# A nanobody against the helical face of a bacterial Fic family protein

The nanobody covers a mostly helical surface of a bacterial Fic family protein, where arginines and acidic side chains surround a nonpolar patch of leucine and methionine. The site extends onto neighbouring strands and a loop.

Target sequence: MTGQVTGQVQRLLNVIGNDAYSTKELMEILGLRHRQTFRDNYLLPAMEKGLIEMTIPAKPNSSKQKIRKVKNF

Starting nanobody: QVQLQESGGGLVQPGGSLRLSCAASGFTSRVLAMSWVRQAPGEGREWVSDIVIKWGLTFYADSVKGRFTIARDNVKNTLYLLMDSLKSDDTAVYYCARYDSSPSGIPGDFEYHWGQGTQVTVSS

Predicted starting complex, target first:
Amino acid sequence: MTGQVTGQVQRLLNVIGNDAYSTKELMEILGLRHRQTFRDNYLLPAMEKGLIEMTIPAKPNSSKQKIRKVKNF
Amino acid sequence: QVQLQESGGGLVQPGGSLRLSCAASGFTSRVLAMSWVRQAPGEGREWVSDIVIKWGLTFYADSVKGRFTIARDNVKNTLYLLMDSLKSDDTAVYYCARYDSSPSGIPGDFEYHWGQGTQVTVSS
Repeated sequence: MTGQVTGQVQRLLNVIGNDAYSTKELMEILGLRHRQTFRDNYLLPAMEKGLIEMTIPAKPNSSKQKIRKVKNF
Repeated sequence: QVQLQESGGGLVQPGGSLRLSCAASGFTSRVLAMSWVRQAPGEGREWVSDIVIKWGLTFYADSVKGRFTIARDNVKNTLYLLMDSLKSDDTAVYYCARYDSSPSGIPGDFEYHWGQGTQVTVSS
């Protein structure tokens, strides 16, 4: 399960934990200044593996939008 | 083979509007994100906006937020950049970029595709 993720994706998952954060908050926590770096190395790889989801998927660009880990049982 | 073709650039006065289009060919099922990037004369490339395709999540550079809108027409496989309230600082060649998952299926192994650009000139 976790054996096929990069170290950056694993760091993202660890940062999120059991909470939810905006993309701006995640970039701040990860120490990233460039949105392309966050997108290419963190967001897209984690999304492609189905490891993260939006809290308000019906309104992707809501000012209240957060990202959380996909829960498994 | 993936090909991206930008259009819609031109000469416009300050305060004017333009709509850029990026027509994509090739397979769309692997598309992860699409972006607009611009390059002004004598400067490096500046990221303008992107959209994460699966989620519809959009991002904007602070310099264009509130004035530019990125949108995608899924039926036509076309990416748009709607530019309002144009300023001379917006003068640049605008490039469309597309980020696909690799056919290998390895997460994070992207294929990057770039268009040839369309000139936008905002002048008196």

All structures and binding effects here come from computer modelling, not measurement. Numbering runs sequentially along each chain, without an antibody scheme. Every candidate is made by mutating the parent, the best nanobody so far.

## CDR3 and CDR2 across the helices and strands

Candidate 1 mutates Y to L at position 99, in CDR3, and is a far better predicted binder. The tyrosine rests against target R39, whereas the leucine only grazes target R39, D40 and L44. Binder A33 now meets R39, and target R35 gains a salt bridge to binder D50 and a backbone hydrogen bond with binder W47, although binder D50 and W55 each lose some packing. The smaller side chain may let its neighbours settle around the arginines. This candidate becomes the parent.

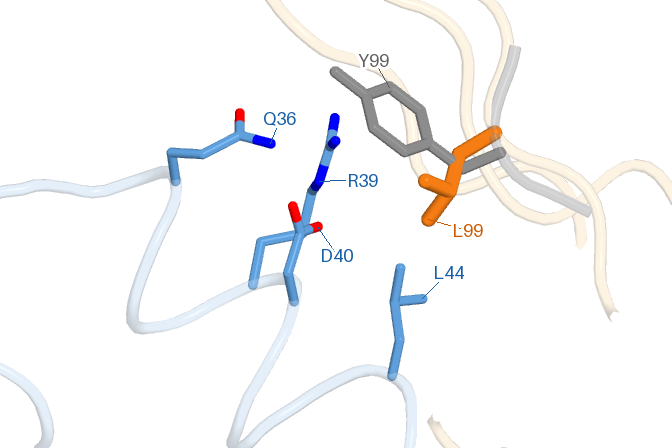
Y to L at position 99, with the old side chain in gray, the new one in orange, and target Q36, R39, D40 and L44 in blue. The close-ups each come from a single predicted structure, whose polar contacts are dashed; only those that persist from model to model count as bonds in the text.

With W to E at position 55, in CDR2, candidate 2 is predicted to bind far worse. The tryptophan spreads over target M47, I52, E53, M54 and I67, and the mutant cannot be placed reliably. A charged glutamate is probably a poor substitute for a broad ring on this largely nonpolar patch.

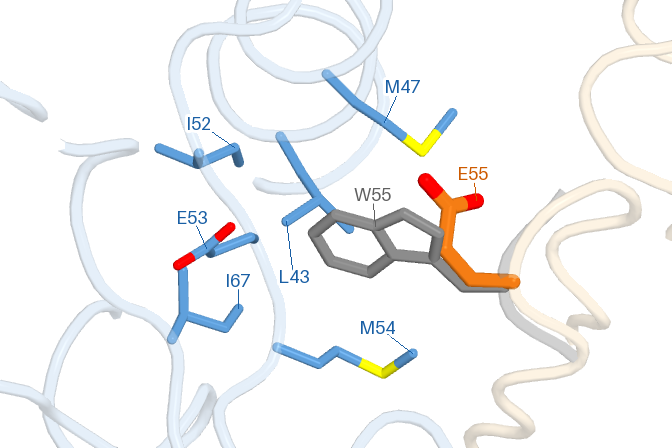
W to E at position 55, overlaid on the parent's pose, with target M47, I52, E53, M54 and I67.

Candidate 3 carries F to L at position 110, in CDR3, which is predicted to be harmless but brings no gain. The phenylalanine lies against target D40, L44 and P45, while the leucine keeps only D40. Binder L32 and G108 also lose contact with target E48, so these interactions appear to have some slack. The parent keeps F110.

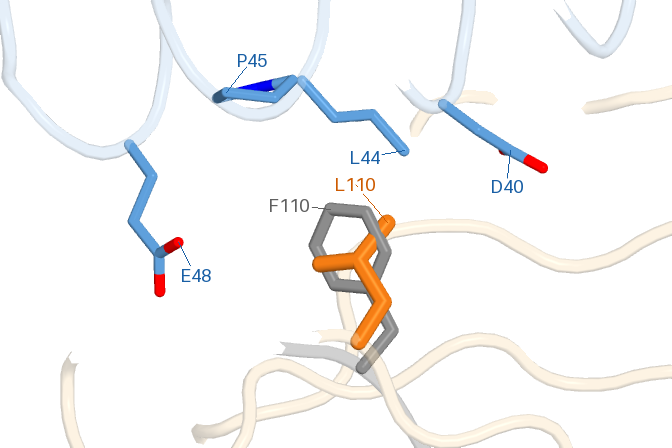
F to L at position 110, beside target D40, L44, P45 and E48.

## CDR1 and the helical face

Candidate 4 combines A to S at position 33 and M to G at position 34, in CDR1, with S to A at position 101, in CDR3. Predicted affinity decreases sharply. Binder A33 packs against target R39, but serine only brushes R39 and L44. Positions 34 and 101 lose faint contacts with target R39 and E48, respectively. A new salt bridge from binder R30 to target E48 does not compensate. Glycine may loosen the loop, though the mutations cannot be judged separately.

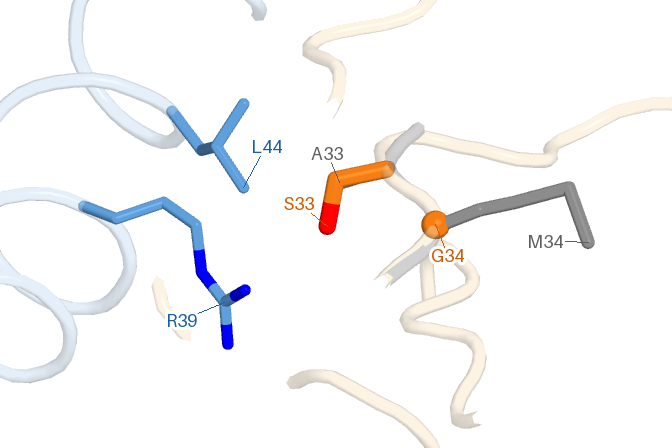
A to S at position 33 and M to G at position 34, near target R39 and L44.

Candidate 5, A to Q at position 33, is strongly disfavored by the calculation. The alanine's methyl group sits against target R39, and with glutamine no dependable pose emerges. There may be too little room for a long side chain.

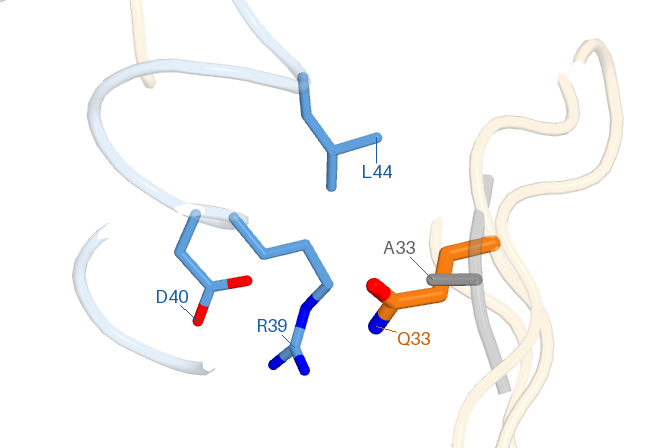
A to Q at position 33, with target R39, D40 and L44.

In candidate 6, L to R at position 32 in CDR1 joins W to I at position 55 and F to S at position 59 in CDR2. It is a much poorer predicted binder. Arginine trades the leucine's packing on target L44 and E48 for a salt bridge to E48. Isoleucine retains target M47 and M54 but misses I52, E53 and I67. Serine hydrogen-bonds to target R35 while giving up the ring's contacts with T23 and L43. Reduced coverage of the strands is a plausible cause, but it is not isolated here.

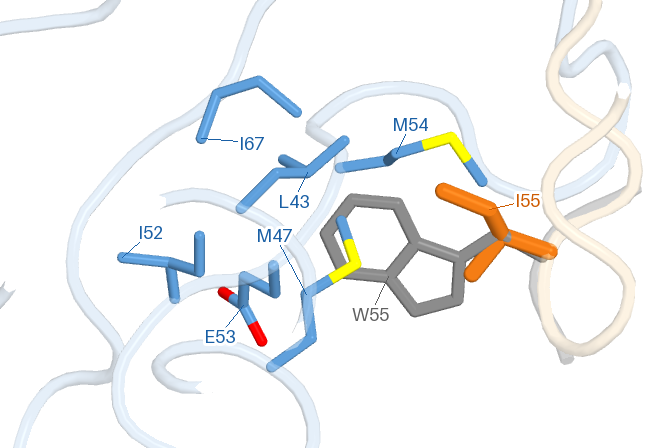
W to I at position 55, facing target M47, I52, E53, M54 and I67.

Candidate 7 changes only L to F at position 32, and the mutation is predicted to be very harmful. The ring keeps target L44 and E48 and adds M47. Elsewhere, binder W47 and D50 pack against target R39 in place of binder A33, and both lose their polar bonds to target R35. The extra bulk seems to shift the binder around the arginines.

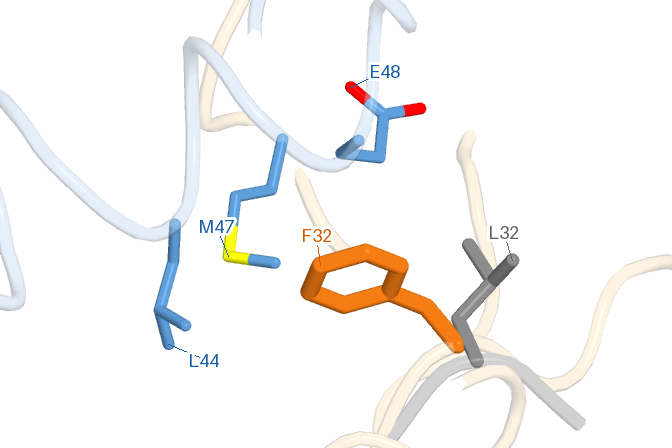
L to F at position 32, with the parent overlaid on the new pose, beside target L44, M47 and E48.

## The target's arginines and its N61 loop

Predicted affinity falls steeply for L to D at position 99, the mutation in candidate 8. The leucine lightly touches target R39, D40 and L44, whereas the aspartate variant has no trustworthy placement. Aspartate could in principle pair with R39, but burying a negative charge near D40 and L44 probably costs more.

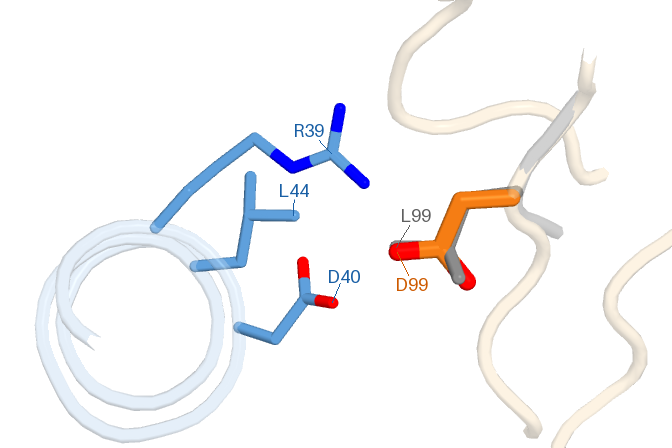
L to D at position 99, overlaid on the parent's pose, with target R39, D40 and L44.

Candidate 9 has G to P at position 56, in CDR2, and is predicted to bind much worse. The glycine's backbone hydrogen bond with target N61 gives way to proline packing against target P60. Binder T58 also loses its backbone bond and packing with N61. Proline lacks an amide hydrogen and restricts the backbone, which likely spoils the fit between the loops.

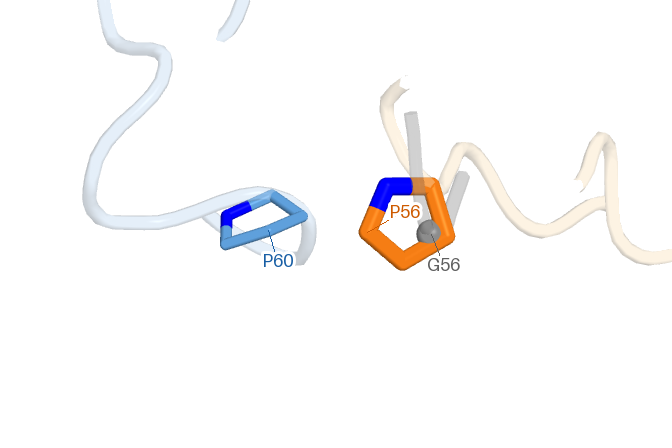
G to P at position 56, next to target P60.

Candidate 10 alters CDR2 with W to G at position 55, G to T at position 56 and F to I at position 59. The calculation strongly disfavors it. In the parent, these positions cover the target's strand patch, bond to its N61 and lie against its T23, R35 and L43. The mutant's pose is too uncertain to assign contacts. Losing the tryptophan may be enough, though the other mutations could contribute.

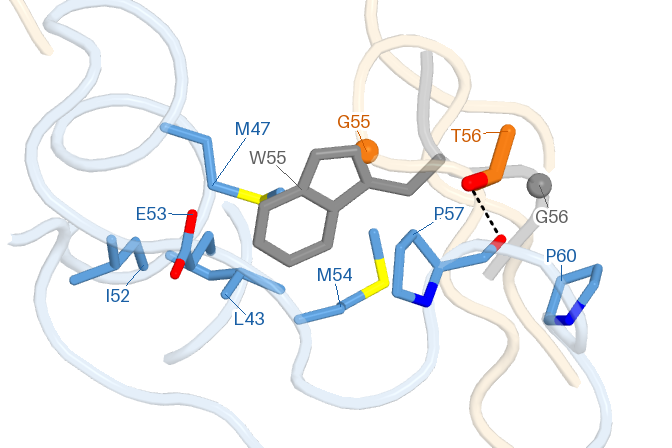
W to G at position 55 and G to T at position 56, with target M47, I52, M54 and P60.

Candidate 11, with D to E at position 50 in CDR2, is a far poorer predicted binder. Aspartate forms salt bridges with target R35 and R39, but glutamate pairs only with R39. Binder W47 loses its backbone bond with R35, and binder F59 leaves target L43. Since the charge is unchanged, side-chain length appears to matter.

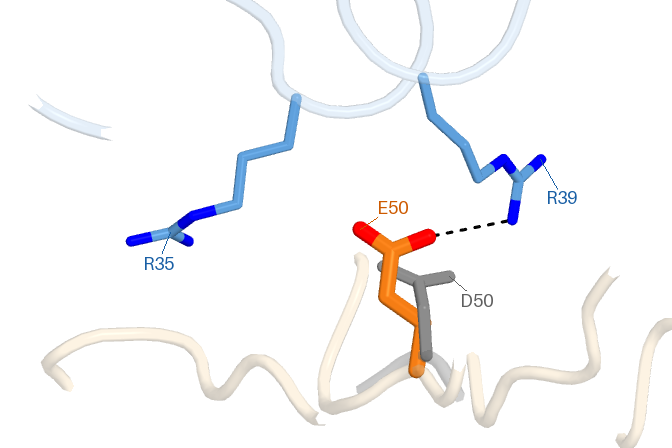
D to E at position 50, with target R35 and R39.

## The CDR loops around the charged side chains

In candidate 12, V to T at position 31 leaves predicted affinity about the same. Neither side chain at this CDR1 position holds a steady contact with the target, which may explain the tolerance, although binder L32 slips off target E48. The parent keeps V31.

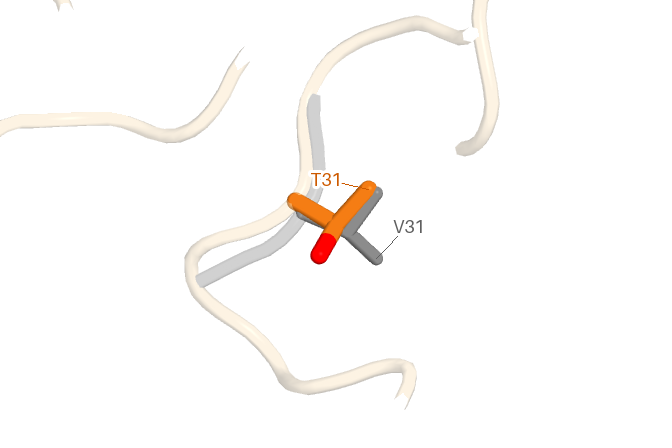
V to T at position 31, with no target residue near enough to draw.

Candidate 13 brings together A to D at position 33, G to Y at position 56 and F to Y at position 59, and is predicted to bind far worse. The original residues contact target R39, the N61 loop, and T23, R35 and L43, respectively. No reliable complex is obtained to show what replaces these contacts. Crowding at positions 33 and 56 would fit the earlier single mutations, but the cause is unresolved.

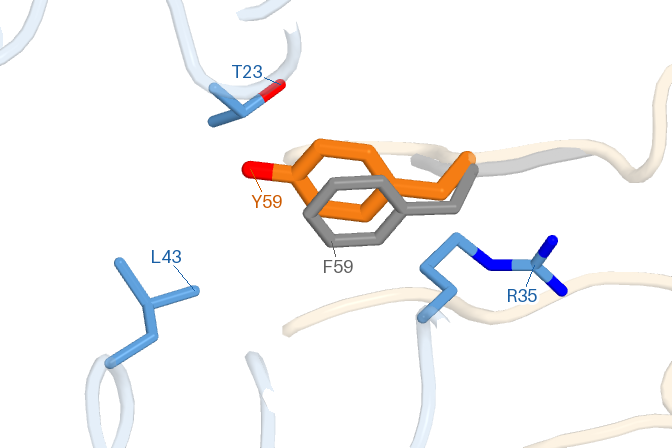
F to Y at position 59, overlaid on the parent's pose, with target T23, R35 and L43.

Candidate 14 carries L to N at position 32, L to K at position 99 and S to R at position 101. Together they are predicted to be very harmful. The asparagine keeps target L44 and hydrogen-bonds to E48, while the lysine and arginine turn faint contacts into salt bridges with target D40 and E48. Meanwhile binder P107, G108 and F110 lose contacts with target K49, E48 and D40, respectively. The new charge pairs may not repay the disturbance to CDR3 and the cost of shedding water.

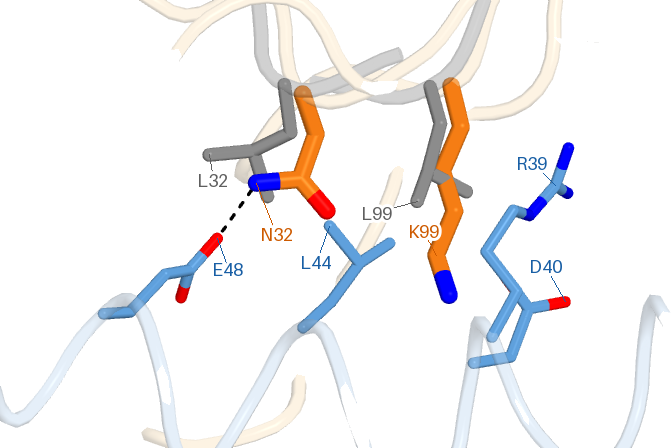
L to N at position 32 and L to K at position 99, with target R39, D40, L44 and E48.

With D to S at position 50, plus G to S at position 108 and Y to F at position 112 in CDR3, candidate 15 is heavily disfavored by the calculation. In the parent, D50 pairs with target R35 and R39, G108 has a backbone hydrogen bond with target E48, and Y112 hydrogen-bonds to target R39 and D40. The mutant finds no convincing pose. Removing both a carboxylate and a hydroxyl probably undoes the polar network around R39, though each mutation's share is unknown.

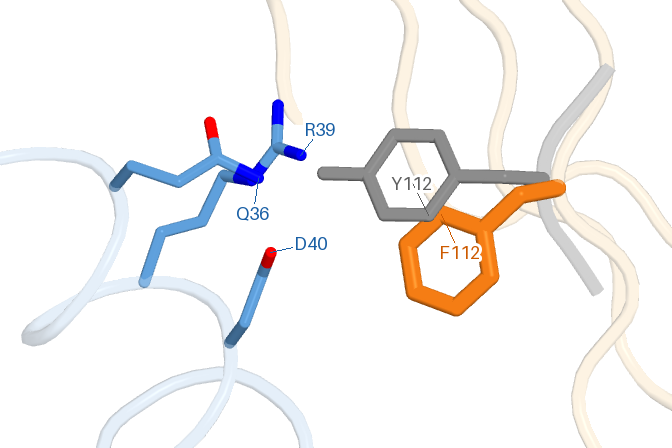
Y to F at position 112, overlaid on the parent's pose, with target Q36, R39 and D40.

## CDR2 and CDR3 from target R35 to K49

Candidate 16 takes F to S at position 59 on its own, and predicted affinity increases. The ring's packing on target T23, R35 and L43 is replaced by a hydrogen bond to R35. Binder W47, W55 and L99 gain packing on target R35, L43 and L44, respectively, though W47 loses its backbone bond and binder T58 its packing on target N61. The neighbours seem able to make up for the ring. This is the new parent, and it suggests that candidate 6 suffers from its other mutations.

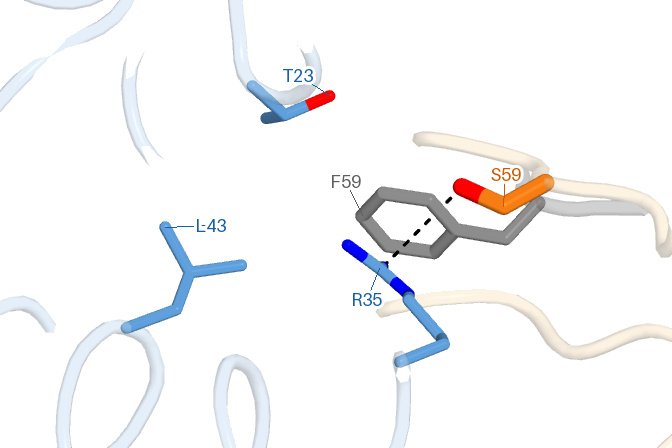
F to S at position 59, beside target T23, R35 and L43.

Candidate 17, L to Q at position 57 in CDR2, is a much poorer predicted binder. The leucine only skims target T23, P60 and N61, yet the glutamine variant cannot be positioned with confidence. These light contacts do not explain so large an effect.

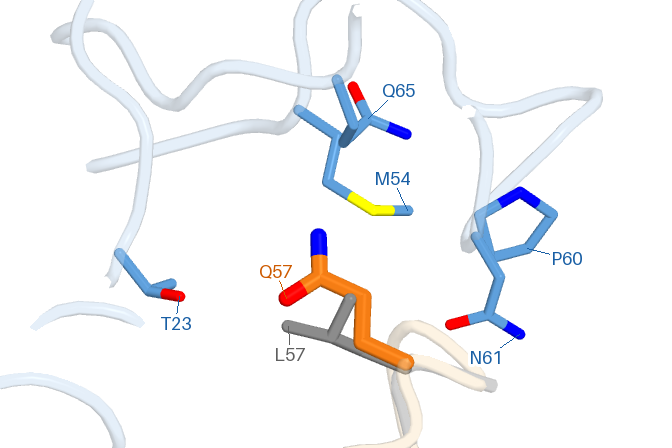
L to Q at position 57, overlaid on the parent's pose, with target T23, P60 and N61.

Candidate 18 combines V to I at position 52 and S to W at position 59, in CDR2, with Y to R at position 112, in CDR3. It is predicted to bind better. The isoleucine keeps the valine's contacts with target L44 and M47 and also reaches L43. Tryptophan packs against target R35 in place of the serine's hydrogen bond. Arginine replaces the tyrosine's hydrogen bond and packing on target D40 with a salt bridge, despite sitting near the like charge of target R39. Binder W47 and L99 lose some packing. Fuller nonpolar coverage and the charge pair may both help, but no mutation can be credited alone. All three pass into the parent.

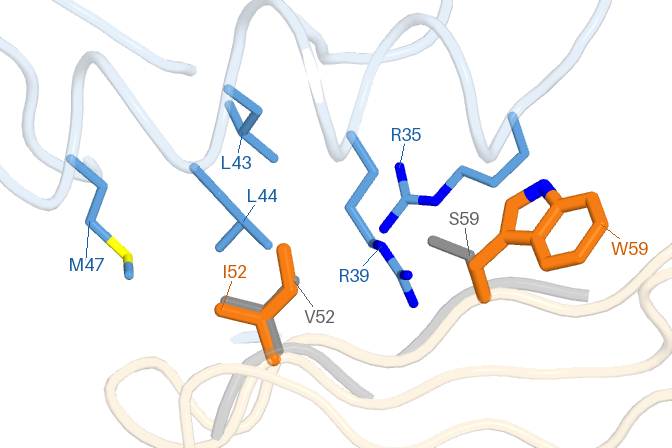
V to I at position 52 and S to W at position 59, with target R35, R39, L43, L44 and M47.

Candidate 19 has L to S at position 57, along with S to Y at position 101 and P to F at position 107 in CDR3. Predicted affinity decreases greatly. In the parent, L57 grazes target T23, P60 and N61, S101 brushes target E48, and P107 rests on target E48 and K49. The mutant has no well-defined pose. A polar residue at position 57 echoes candidate 17, but the added rings could also distort CDR3.

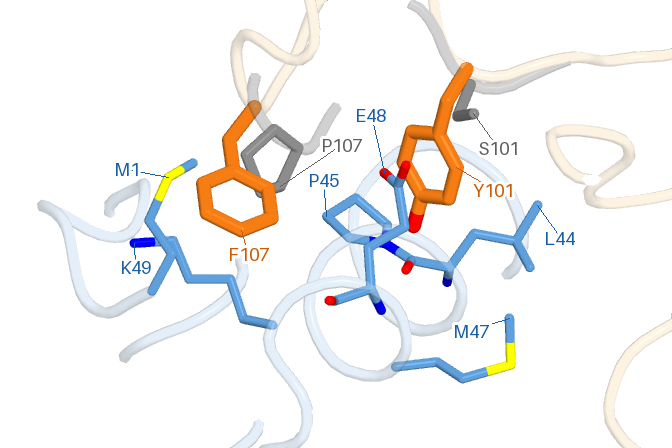
P to F at position 107 and S to Y at position 101, overlaid on the parent's pose, with target L44, P45, E48 and K49.

## The whole interface

Candidate 18 ranks best overall and is a far better predicted binder than the start, with a confidently modelled interface. It carries V to I at position 52, F to W at position 59, Y to L at position 99 and Y to R at position 112.

Final nanobody: QVQLQESGGGLVQPGGSLRLSCAASGFTSRVLAMSWVRQAPGEGREWVSDIIIKWGLTWYADSVKGRFTIARDNVKNTLYLLMDSLKSDDTAVYYCARLDSSPSGIPGDFERHWGQGTQVTVSS

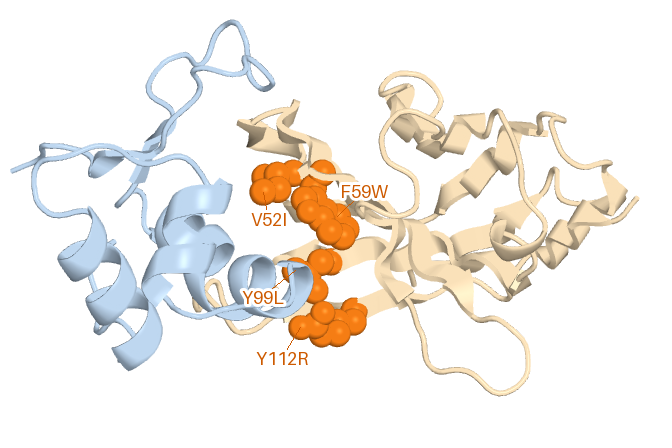
The final complex, with the target in pale blue, the binder in pale orange and the side chains that differ from the start as orange spheres.

The predictions favor a binder that fits closely around target R35 and R39. That means aspartate at position 50 to pair with both, a small alanine at 33, and leucine at 99 in preference to tyrosine or a charged residue. On the target's nonpolar surface, they favor tryptophan at binder position 55 and aliphatic side chains at 32 and 52. Binder G56 and T58 hold target N61 through backbone hydrogen bonds, and the leucine between them is worth keeping despite its light contacts.

There is more freedom elsewhere on the binder. Position 59 can meet target R35 with serine or, alongside binder I52 and R112, with tryptophan. Position 112 engages target D40 with tyrosine or arginine, and positions 31 and 110 each tolerate a conservative mutation.

The predictions argue against extra bulk at binder positions 32 and 33, a longer acid at 50, acidic side chains at 55 and 99, proline at 56 and a polar residue at 57. Added contacts and salt bridges are no guarantee of better predicted binding when they displace existing ones.